# Reading a minibinder's grip on a VOC family protein

## The surface being covered

The surface we start from has three characters. On a target helix, P19, L20 and A23 form a greasy patch. Beside it lies a loop with G101 and F102, next to the arginine R100. Further round, I69 and E72 form an edge with a negative charge, and D17 adds another acid.

The target is a VOC family protein from a Planctomycetales bacterium, possibly one domain of it. The binder is a minibinder of 89 residues. No one measured binding here: structures and outcomes alike were computed, so every effect described is a prediction.

Target sequence: MTPPEIHSLCPLLQVFDMPLSLAFYRDVLGFEVVQQSSPGDSCDWVWLKCNAAQLMLNTMFESDSRPAIPNEVRNGHHGDTGLFIETPHVDTMYEFLIRRGFAVEPPVVRPYGMKQLYLKDPDGYGICFQWPATGQVND

Starting binder: GNPNTKKKVYEVDGKKLEVLFSSKNLKAFEKLKLSKKESEEVIKEAYDAAKEQAKEDPKKPAFVYDPEDGFSGYVRLQDGKLVILIVNN

In silico complex, binder last:
Amino acid sequence: MTPPEIHSLCPLLQVFDMPLSLAFYRDVLGFEVVQQSSPGDSCDWVWLKCNAAQLMLNTMFESDSRPAIPNEVRNGHHGDTGLFIETPHVDTMYEFLIRRGFAVEPPVVRPYGMKQLYLKDPDGYGICFQWPATGQVND
Amino acid sequence: GNPNTKKKVYEVDGKKLEVLFSSKNLKAFEKLKLSKKESEEVIKEAYDAAKEQAKEDPKKPAFVYDPEDGFSGYVRLQDGKLVILIVNN
Repeated sequence: MTPPEIHSLCPLLQVFDMPLSLAFYRDVLGFEVVQQSSPGDSCDWVWLKCNAAQLMLNTMFESDSRPAIPNEVRNGHHGDTGLFIETPHVDTMYEFLIRRGFAVEPPVVRPYGMKQLYLKDPDGYGICFQWPATGQVND
Repeated sequence: GNPNTKKKVYEVDGKKLEVLFSSKNLKAFEKLKLSKKESEEVIKEAYDAAKEQAKEDPKKPAFVYDPEDGFSGYVRLQDGKLVILIVNN
């Protein structure tokens, strides 16, 4: 007896401020908005893709009741969640982020042979860009 | 009120500006070790960027990058106050 076939995965993240999350995922990381619940950056829900990589964002607050600043305790709780995103351009992504003023640590080659670049999104969710160290493409 | 909200007041163009930080963002900003004058200059830069962004979309954050003072972050103008949403440190 085997389970039925599964095709793809698309995580849904709860975010406190949709315009801020879009500034991160769309404007910095280059994800494309495929669908959204309403026009503009203040929509309640968005579906983001970059090639096969995808995620959805959903607001956790109505726009008229949104806190002015993020909840640091909530953001800290997201530290046990990480999205691992494959790209052969790990070093190029690092250089790009540094040039935009992000304080990210340099990529690290792990004992199991993966080069990894780690950062956090605006809500504290972990993002790890990775690729086998022997297959890097340095543009 | 949010107990994690820290309010600071800066002098910008001869007027007082209320600036809101989270505790984490305030600590990150203070680690830059800016003088009083340098802090006022960074905050003025952030305020001007937030005002300009607000003309297009008052909800959209403005990105501020000042490598000379070491500040990088996202800011927004809300109810006449400058909100420091993220300090990239």

In the starting model, the binder's Y74 lay on L20 and A23, its Y65 on R100 and G101, and its R76 paired with D17. S22, S23 and K24 all bonded to E72. Each step below changed the best design so far, and its mutations were kept only if the modelled interaction got stronger.

## The F102 loop and the central strands

The first step was N to V at position 88, in the loop near the binder's C-terminus. The modelled interaction stayed about the same, so N88 was kept. N88 had rested on the target's F102, and V88 did too, adding a backbone-to-backbone hydrogen bond with A103. The binder's D57 also came near the target's D41, and that like-charge approach may have offset the gain.

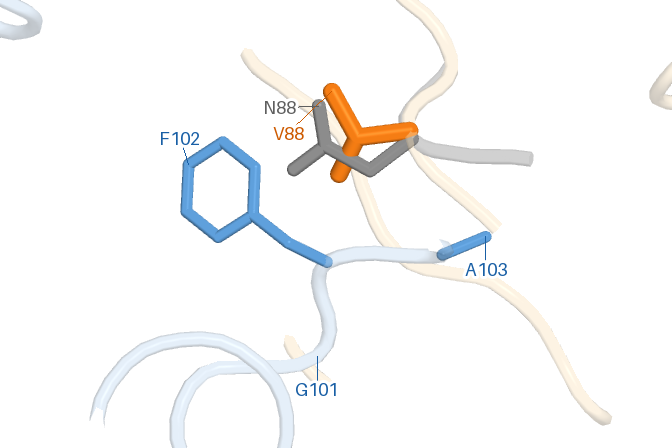
N to V at position 88, with the old side chain gray, the new one orange and the target's G101, F102 and A103 blue. The close-ups each come from a single predicted structure, whose polar contacts are dashed; the description keeps to bonds found in a majority of the models.

Next came Y to F at position 74, on the fourth strand. The modelled interaction got stronger, and F74 was carried forward. Both side chains sat against the target's L20 and A23; what changed was the hydroxyl. Losing a polar group that had no recorded partner on this greasy patch probably helped.

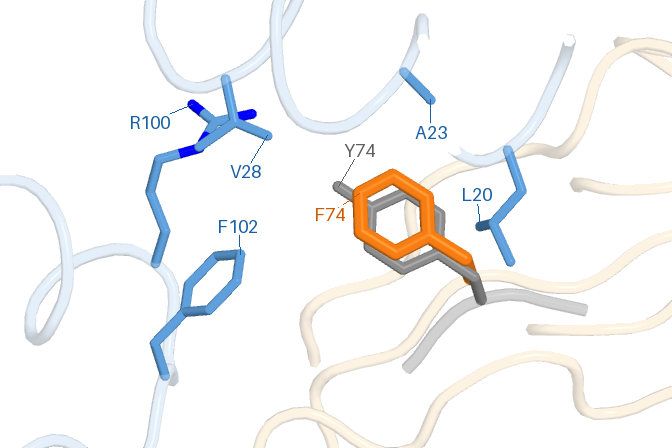
Y to F at position 74, shown with target residues L20, A23, V28, R100 and F102.

The following step paired Y to F at position 65, on the third strand, with N to I at position 89, the last residue of the chain. The modelled interaction got stronger again, and both mutations stayed. F65 kept the contacts with R100 and G101 but gave up R99. N89 had only grazed G101 and A103, whereas I89 settled on the target's F24 and F102. A greasy side chain should suit those two aromatics better than an amide, though the step can't divide credit between the two mutations.

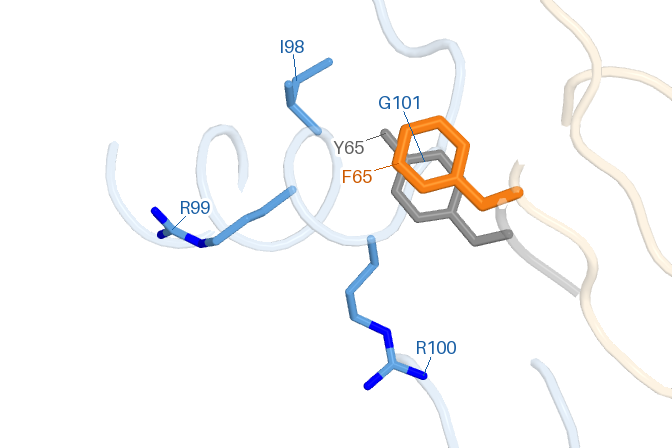
Y to F at position 65, shown with target residues I98, R99, R100 and G101.

## The L20 and A23 patch

Back at position 74, this step tried F to L. The modelled interaction got much weaker, and F74 stayed. In the best design so far, F74 reached L20, A23 and F102 together; L74 held the first two and lost F102. Leucine is greasy too, so the likely shortfall was its smaller, non-aromatic side chain.

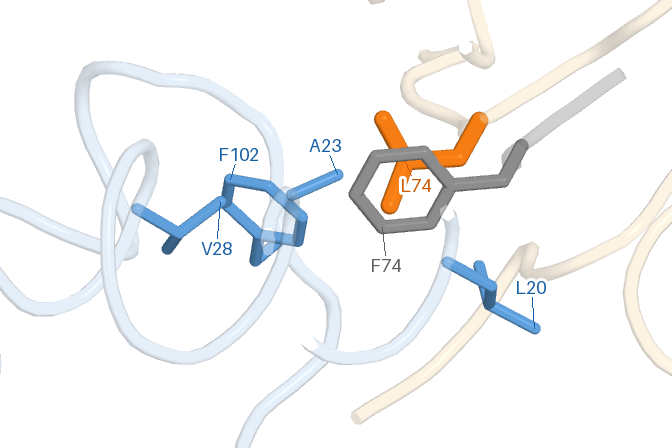
F to L at position 74, shown with target residues L20, A23, V28 and F102.

Another step combined F to M at position 74 with K to I at position 24, on the first helix. It, too, left the modelled interaction much weaker, and neither was kept. I24 held on to what K24 had, a backbone hydrogen bond to E72 and packing against it. M74 again kept L20 and A23 but not F102. That echoes the leucine result, although the pair doesn't prove which mutation did the harm.

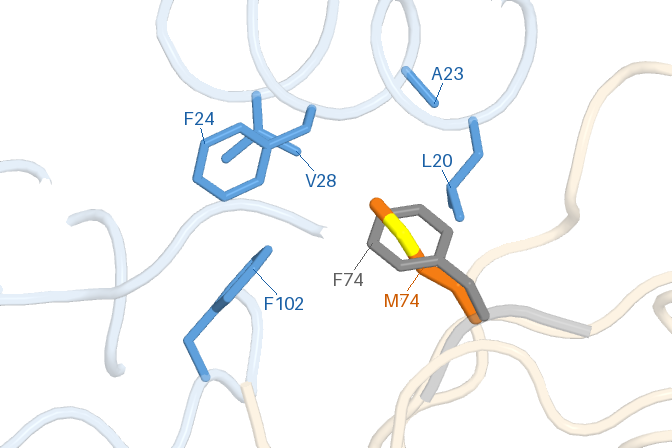
F to M at position 74, shown with target residues L20, A23, F24, V28 and F102.

## The chain end, beside F24 and P122

Three mutations came together here: K to A at position 24, I to T at position 86 in the C-terminal loop, and I to L at position 89. The modelled interaction got stronger, and all three were carried forward. A24 kept its backbone hydrogen bond to E72 but no longer packed there. T86 merely brushed L20, where I86 had rested on L20 and P122. L89 held F24 and F102, and added P122 and a backbone-to-backbone hydrogen bond with A103. Those additions at the chain end may account for the gain, but the three were never separated.

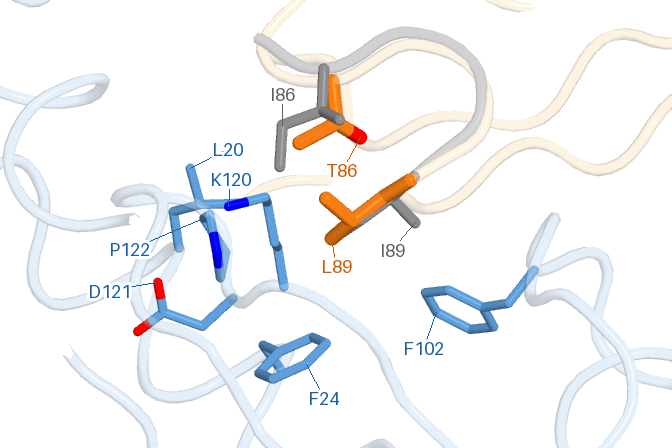
I to L at position 89 and I to T at position 86, shown with target residues L20, F24, F102, K120, D121 and P122.

In the same loop, a step then joined T to L at position 86 with N to V at position 88. The modelled interaction got much weaker, so T86 and N88 remained. Locally, both newcomers looked busy: L86 lay on P122 and V88 on F102. Yet L89 lost F24 and its hydrogen bond with A103, and the binder's F63 lost G101. Perhaps the larger greasy side chains disturbed their neighbor at the chain end.

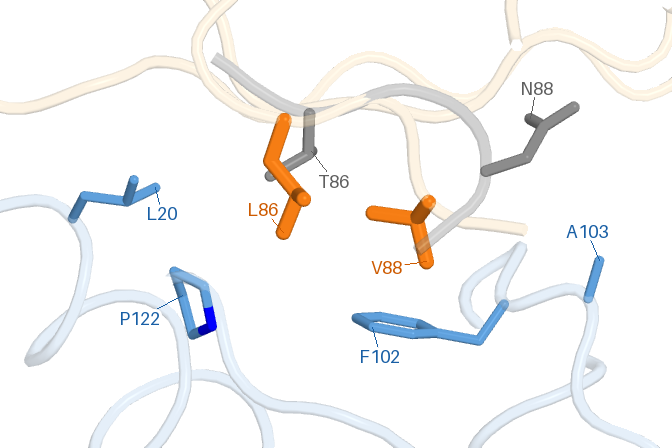
T to L at position 86 and N to V at position 88, shown with target residues L20, F102, A103 and P122.

A further step put together A to V at position 24, K to S at position 59, in the loop before the third strand, and T to L at position 86. The modelled interaction got much weaker, and none was kept. V24 kept the backbone hydrogen bond and gained packing on E72. S59, like K59, only skimmed the target's P19 and S42. L86 grazed P122, while L89 lost its own hold there. The contacts don't show which mutation was to blame.

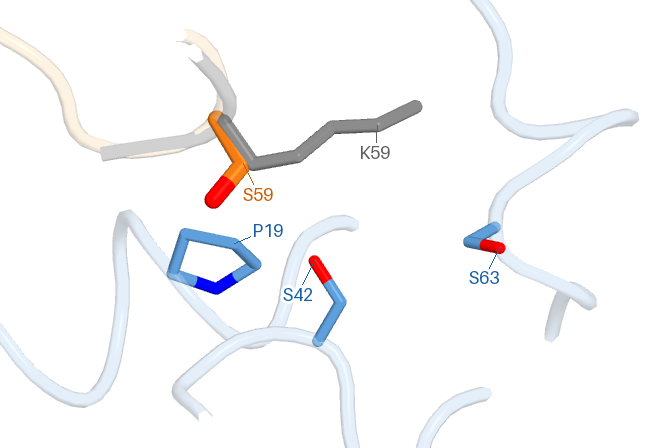
K to S at position 59, shown with target residues P19, S42 and S63.

Position 89 was then tested alone, L to N. The modelled interaction got weaker, and L89 stayed. Everything L89 had held, namely F24, F102, P122 and the hydrogen bond with A103, shrank to a light touch on A103. A polar amide is probably a poor match for such greasy surroundings.

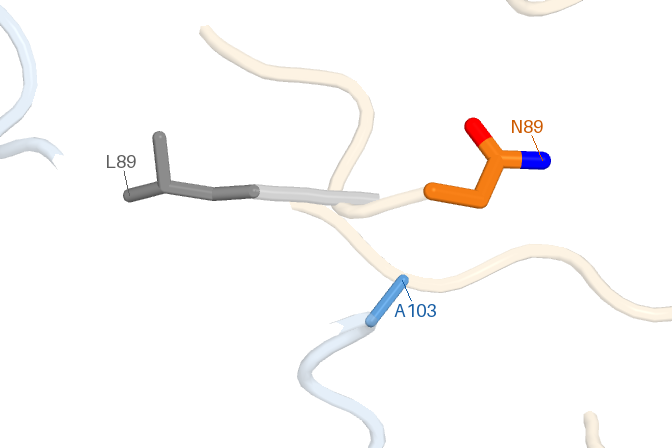
L to N at position 89, with the old binder laid onto the new pose and the target's A103 shown.

## The S42 loop and the binder's two ends

Three mutations shared the next step: A to V at position 24, K to S at position 59 and N to V at position 88. The modelled interaction got much weaker, and the best design so far stood. S59 did form a hydrogen bond with the target's S42, and V24 packed on E72. V88 barely met A103, just as N88 had. Meanwhile L89 lost P122 and its hydrogen bond with A103, which may have cost more than the new contacts returned.

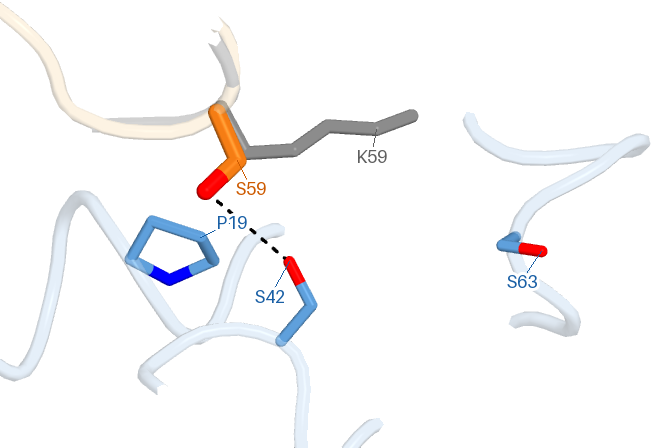
K to S at position 59, shown with target residues P19, S42 and S63.

Position 88 came up again, N to V, this time with P to I at position 3, near the N-terminus. The modelled interaction got much weaker, and neither mutation was retained. Neither P3 nor I3 had a lasting contact with the target. V88 packed on A103, but L89 let go of P122 and F63 of G101. Those losses are a plausible cause, though not one that can be pinned on either mutation.

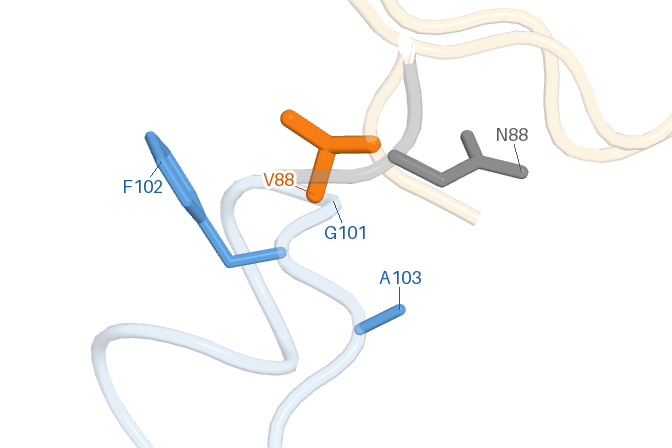
N to V at position 88, shown with target residues G101, F102 and A103.

Then P to I at position 3 met K to S at position 59. The modelled interaction got stronger, and I3 and S59 both joined the best design so far. Neither made a firm contact itself: I3 had none that lasted, and S59 just brushed P19 and S42. Next door, however, the binder's K60 moved its salt bridge from the target's D27 to D41 and packed there as well. That new pairing may have helped, but the contacts leave much unexplained.

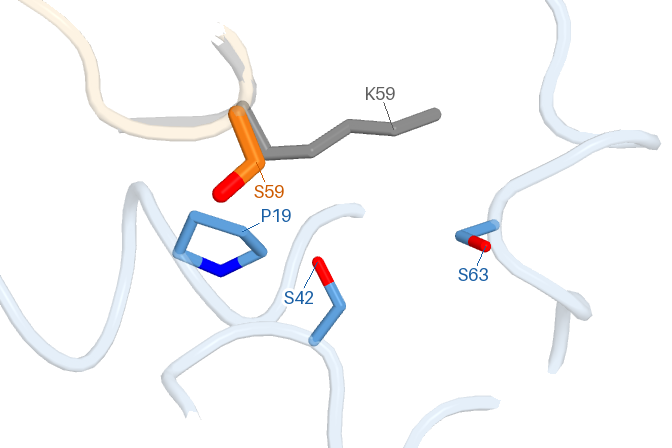
K to S at position 59, shown with target residues P19, S42 and S63.

## The charged edge, E72 and D17

This step changed N to D at position 4, in the N-terminal loop, S to M at position 22, on the second strand, and R to E at position 76, on the fourth. The modelled interaction got much weaker, and all three were dropped. Before, N4 packed on E72, S22 hydrogen-bonded to it, and R76 formed a salt bridge with D17. Afterward the model could not place the new residues reliably. Two of the changes brought acids to places near target acids, so repulsion is a reasonable suspicion.

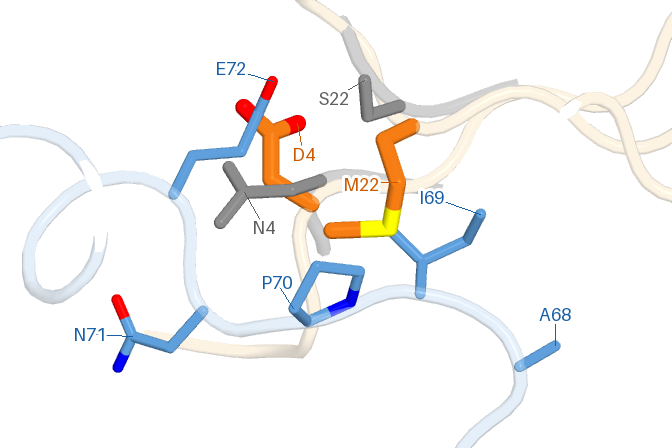
S to M at position 22 and N to D at position 4, with the variant laid onto the earlier design's pose and target residues A68, I69, P70, N71 and E72 shown.

On the first helix, A to E at position 24 was tried by itself. The modelled interaction was essentially unchanged, and A24 was kept. E24 preserved the backbone hydrogen bond to E72 and packed on that residue, but it also set one negative charge near another. The extra packing and the repulsion may roughly have cancelled.

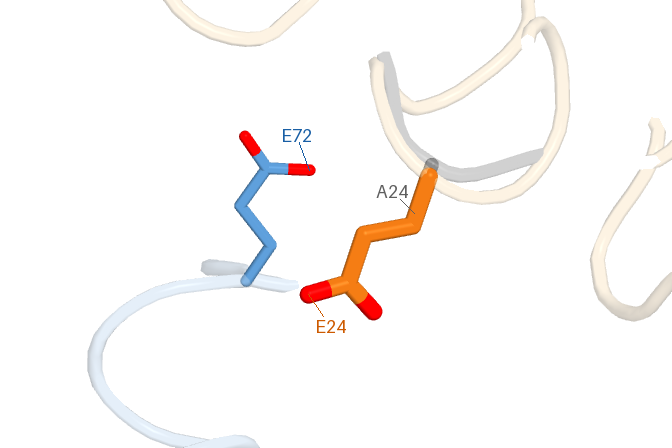
A to E at position 24, shown with target residue E72.

## The middle strands and their flanks

Here L to Q at position 20, on the second strand, came with N to S at position 25, on the first helix, and F to Q at position 63, on the third strand. The modelled interaction got much weaker, and the originals stayed. The binder's L20 had grazed the target's A68 and I69; Q20 touched only A68. S25 skimmed E72 as N25 had. F63 had packed on G101 and F102, while Q63 hydrogen-bonded to R100 instead. Swapping an aromatic contact with F102 for polar bonds may have been a bad trade, but the three were not separated.

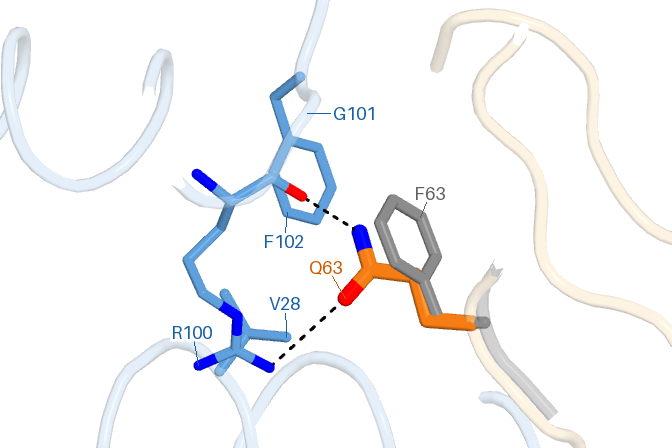
F to Q at position 63, shown with target residues V28, R100, G101 and F102.

Two strand positions changed next, T to W at position 5 and R to Y at position 76. The modelled interaction got much weaker, and both were set aside. T5 had packed on I69 and R76 had paired with D17; neither replacement could be placed with any certainty. Tyrosine normally carries no positive charge, so it could not replace that salt bridge, though the much bulkier tryptophan may also have contributed.

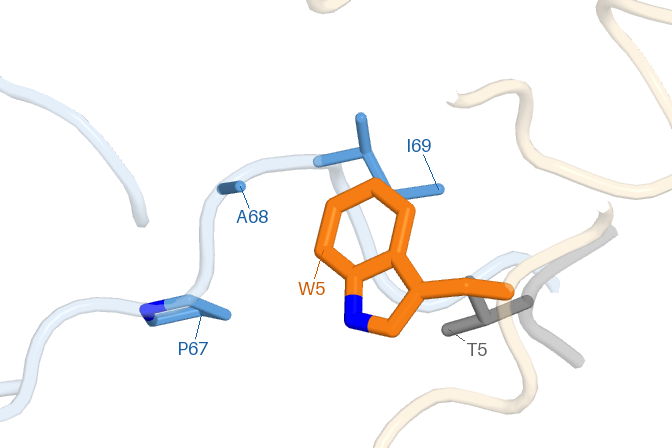
T to W at position 5, shown with target residues P67, A68 and I69.

Another step joined F to M at position 21, on the second strand, F to W at position 65 and L to V at position 89. The modelled interaction got much weaker, and none was carried forward. M21 grazed I69 as F21 had, and W65 still packed on R100 and G101. V89, by contrast, only touched A103, losing F24, F102, P122 and the hydrogen bond. Valine's shorter side chain may be part of the reason.

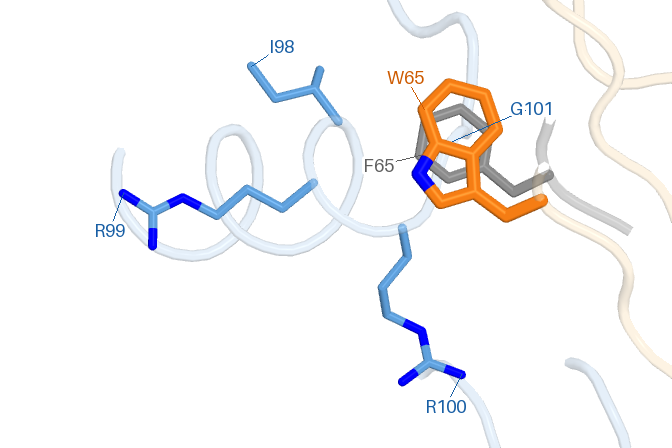
F to W at position 65, shown with target residues I98, R99, R100 and G101.

S to N at position 23, at the start of the first helix, was paired with L to Y at position 85, in the C-terminal loop. The modelled interaction got much weaker, and S23 and L85 remained. N23 kept the backbone hydrogen bond to E72, and Y85 still lay on the target's L20. L89 did lose P122, but the contacts hardly explain so large a drop.

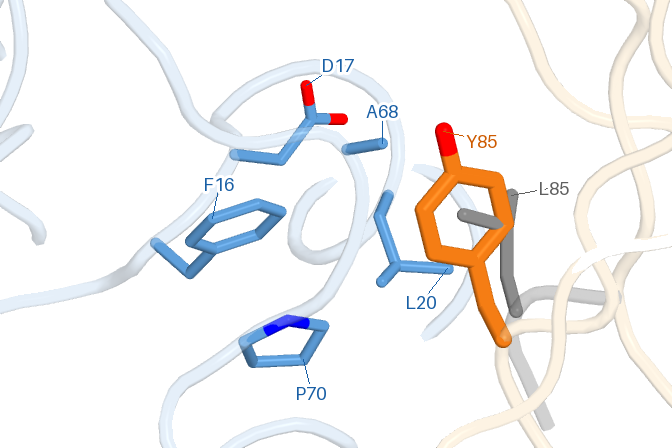
L to Y at position 85, shown with target residues F16, D17, L20, A68 and P70.

## The interface as a whole

The best design overall was the one that gained I3 and S59 together. It also carried A24, F65, F74, T86 and L89, and its modelled interaction was much stronger than the starting design's.

Final binder: GNINTKKKVYEVDGKKLEVLFSSANLKAFEKLKLSKKESEEVIKEAYDAAKEQAKEDPSKPAFVFDPEDGFSGFVRLQDGKLVILTVNL

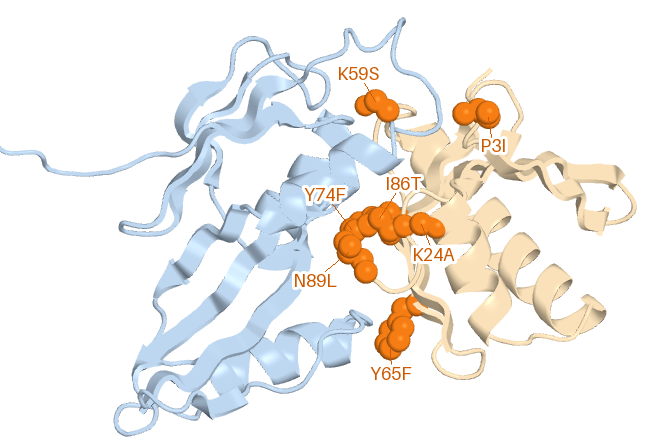
The whole final complex, with the target pale blue, the binder pale orange and the side chains that differ from the start as orange spheres.

## What this target wants from a binder

The predictions favor an aromatic, greasy center. Position 74 gives the clearest lesson: phenylalanine beat tyrosine, and leucine alone was much worse. F63 and F65 complete that center, but their replacements were tested only in groups.

At the chain end, position 89 favors a long greasy side chain that reaches F24, F102 and P122. Asparagine alone was worse there, and valine failed in company. Around it, restraint looks wise: larger greasy residues at 86 and 88 appeared in several much weaker combinations, although V88 alone was neutral in the starting design.

On the charged edge, the predictions favor R76 facing D17, and small or polar residues at 4, 5 and 22 near I69 and E72. Adding acids there looks risky, yet E24 was tolerated, so the warning is not absolute. Position 24 seems to need little more than its backbone hydrogen bond, and alanine suffices. Positions 3 and 59 remain open questions, since their mutations appeared in both stronger and weaker combinations.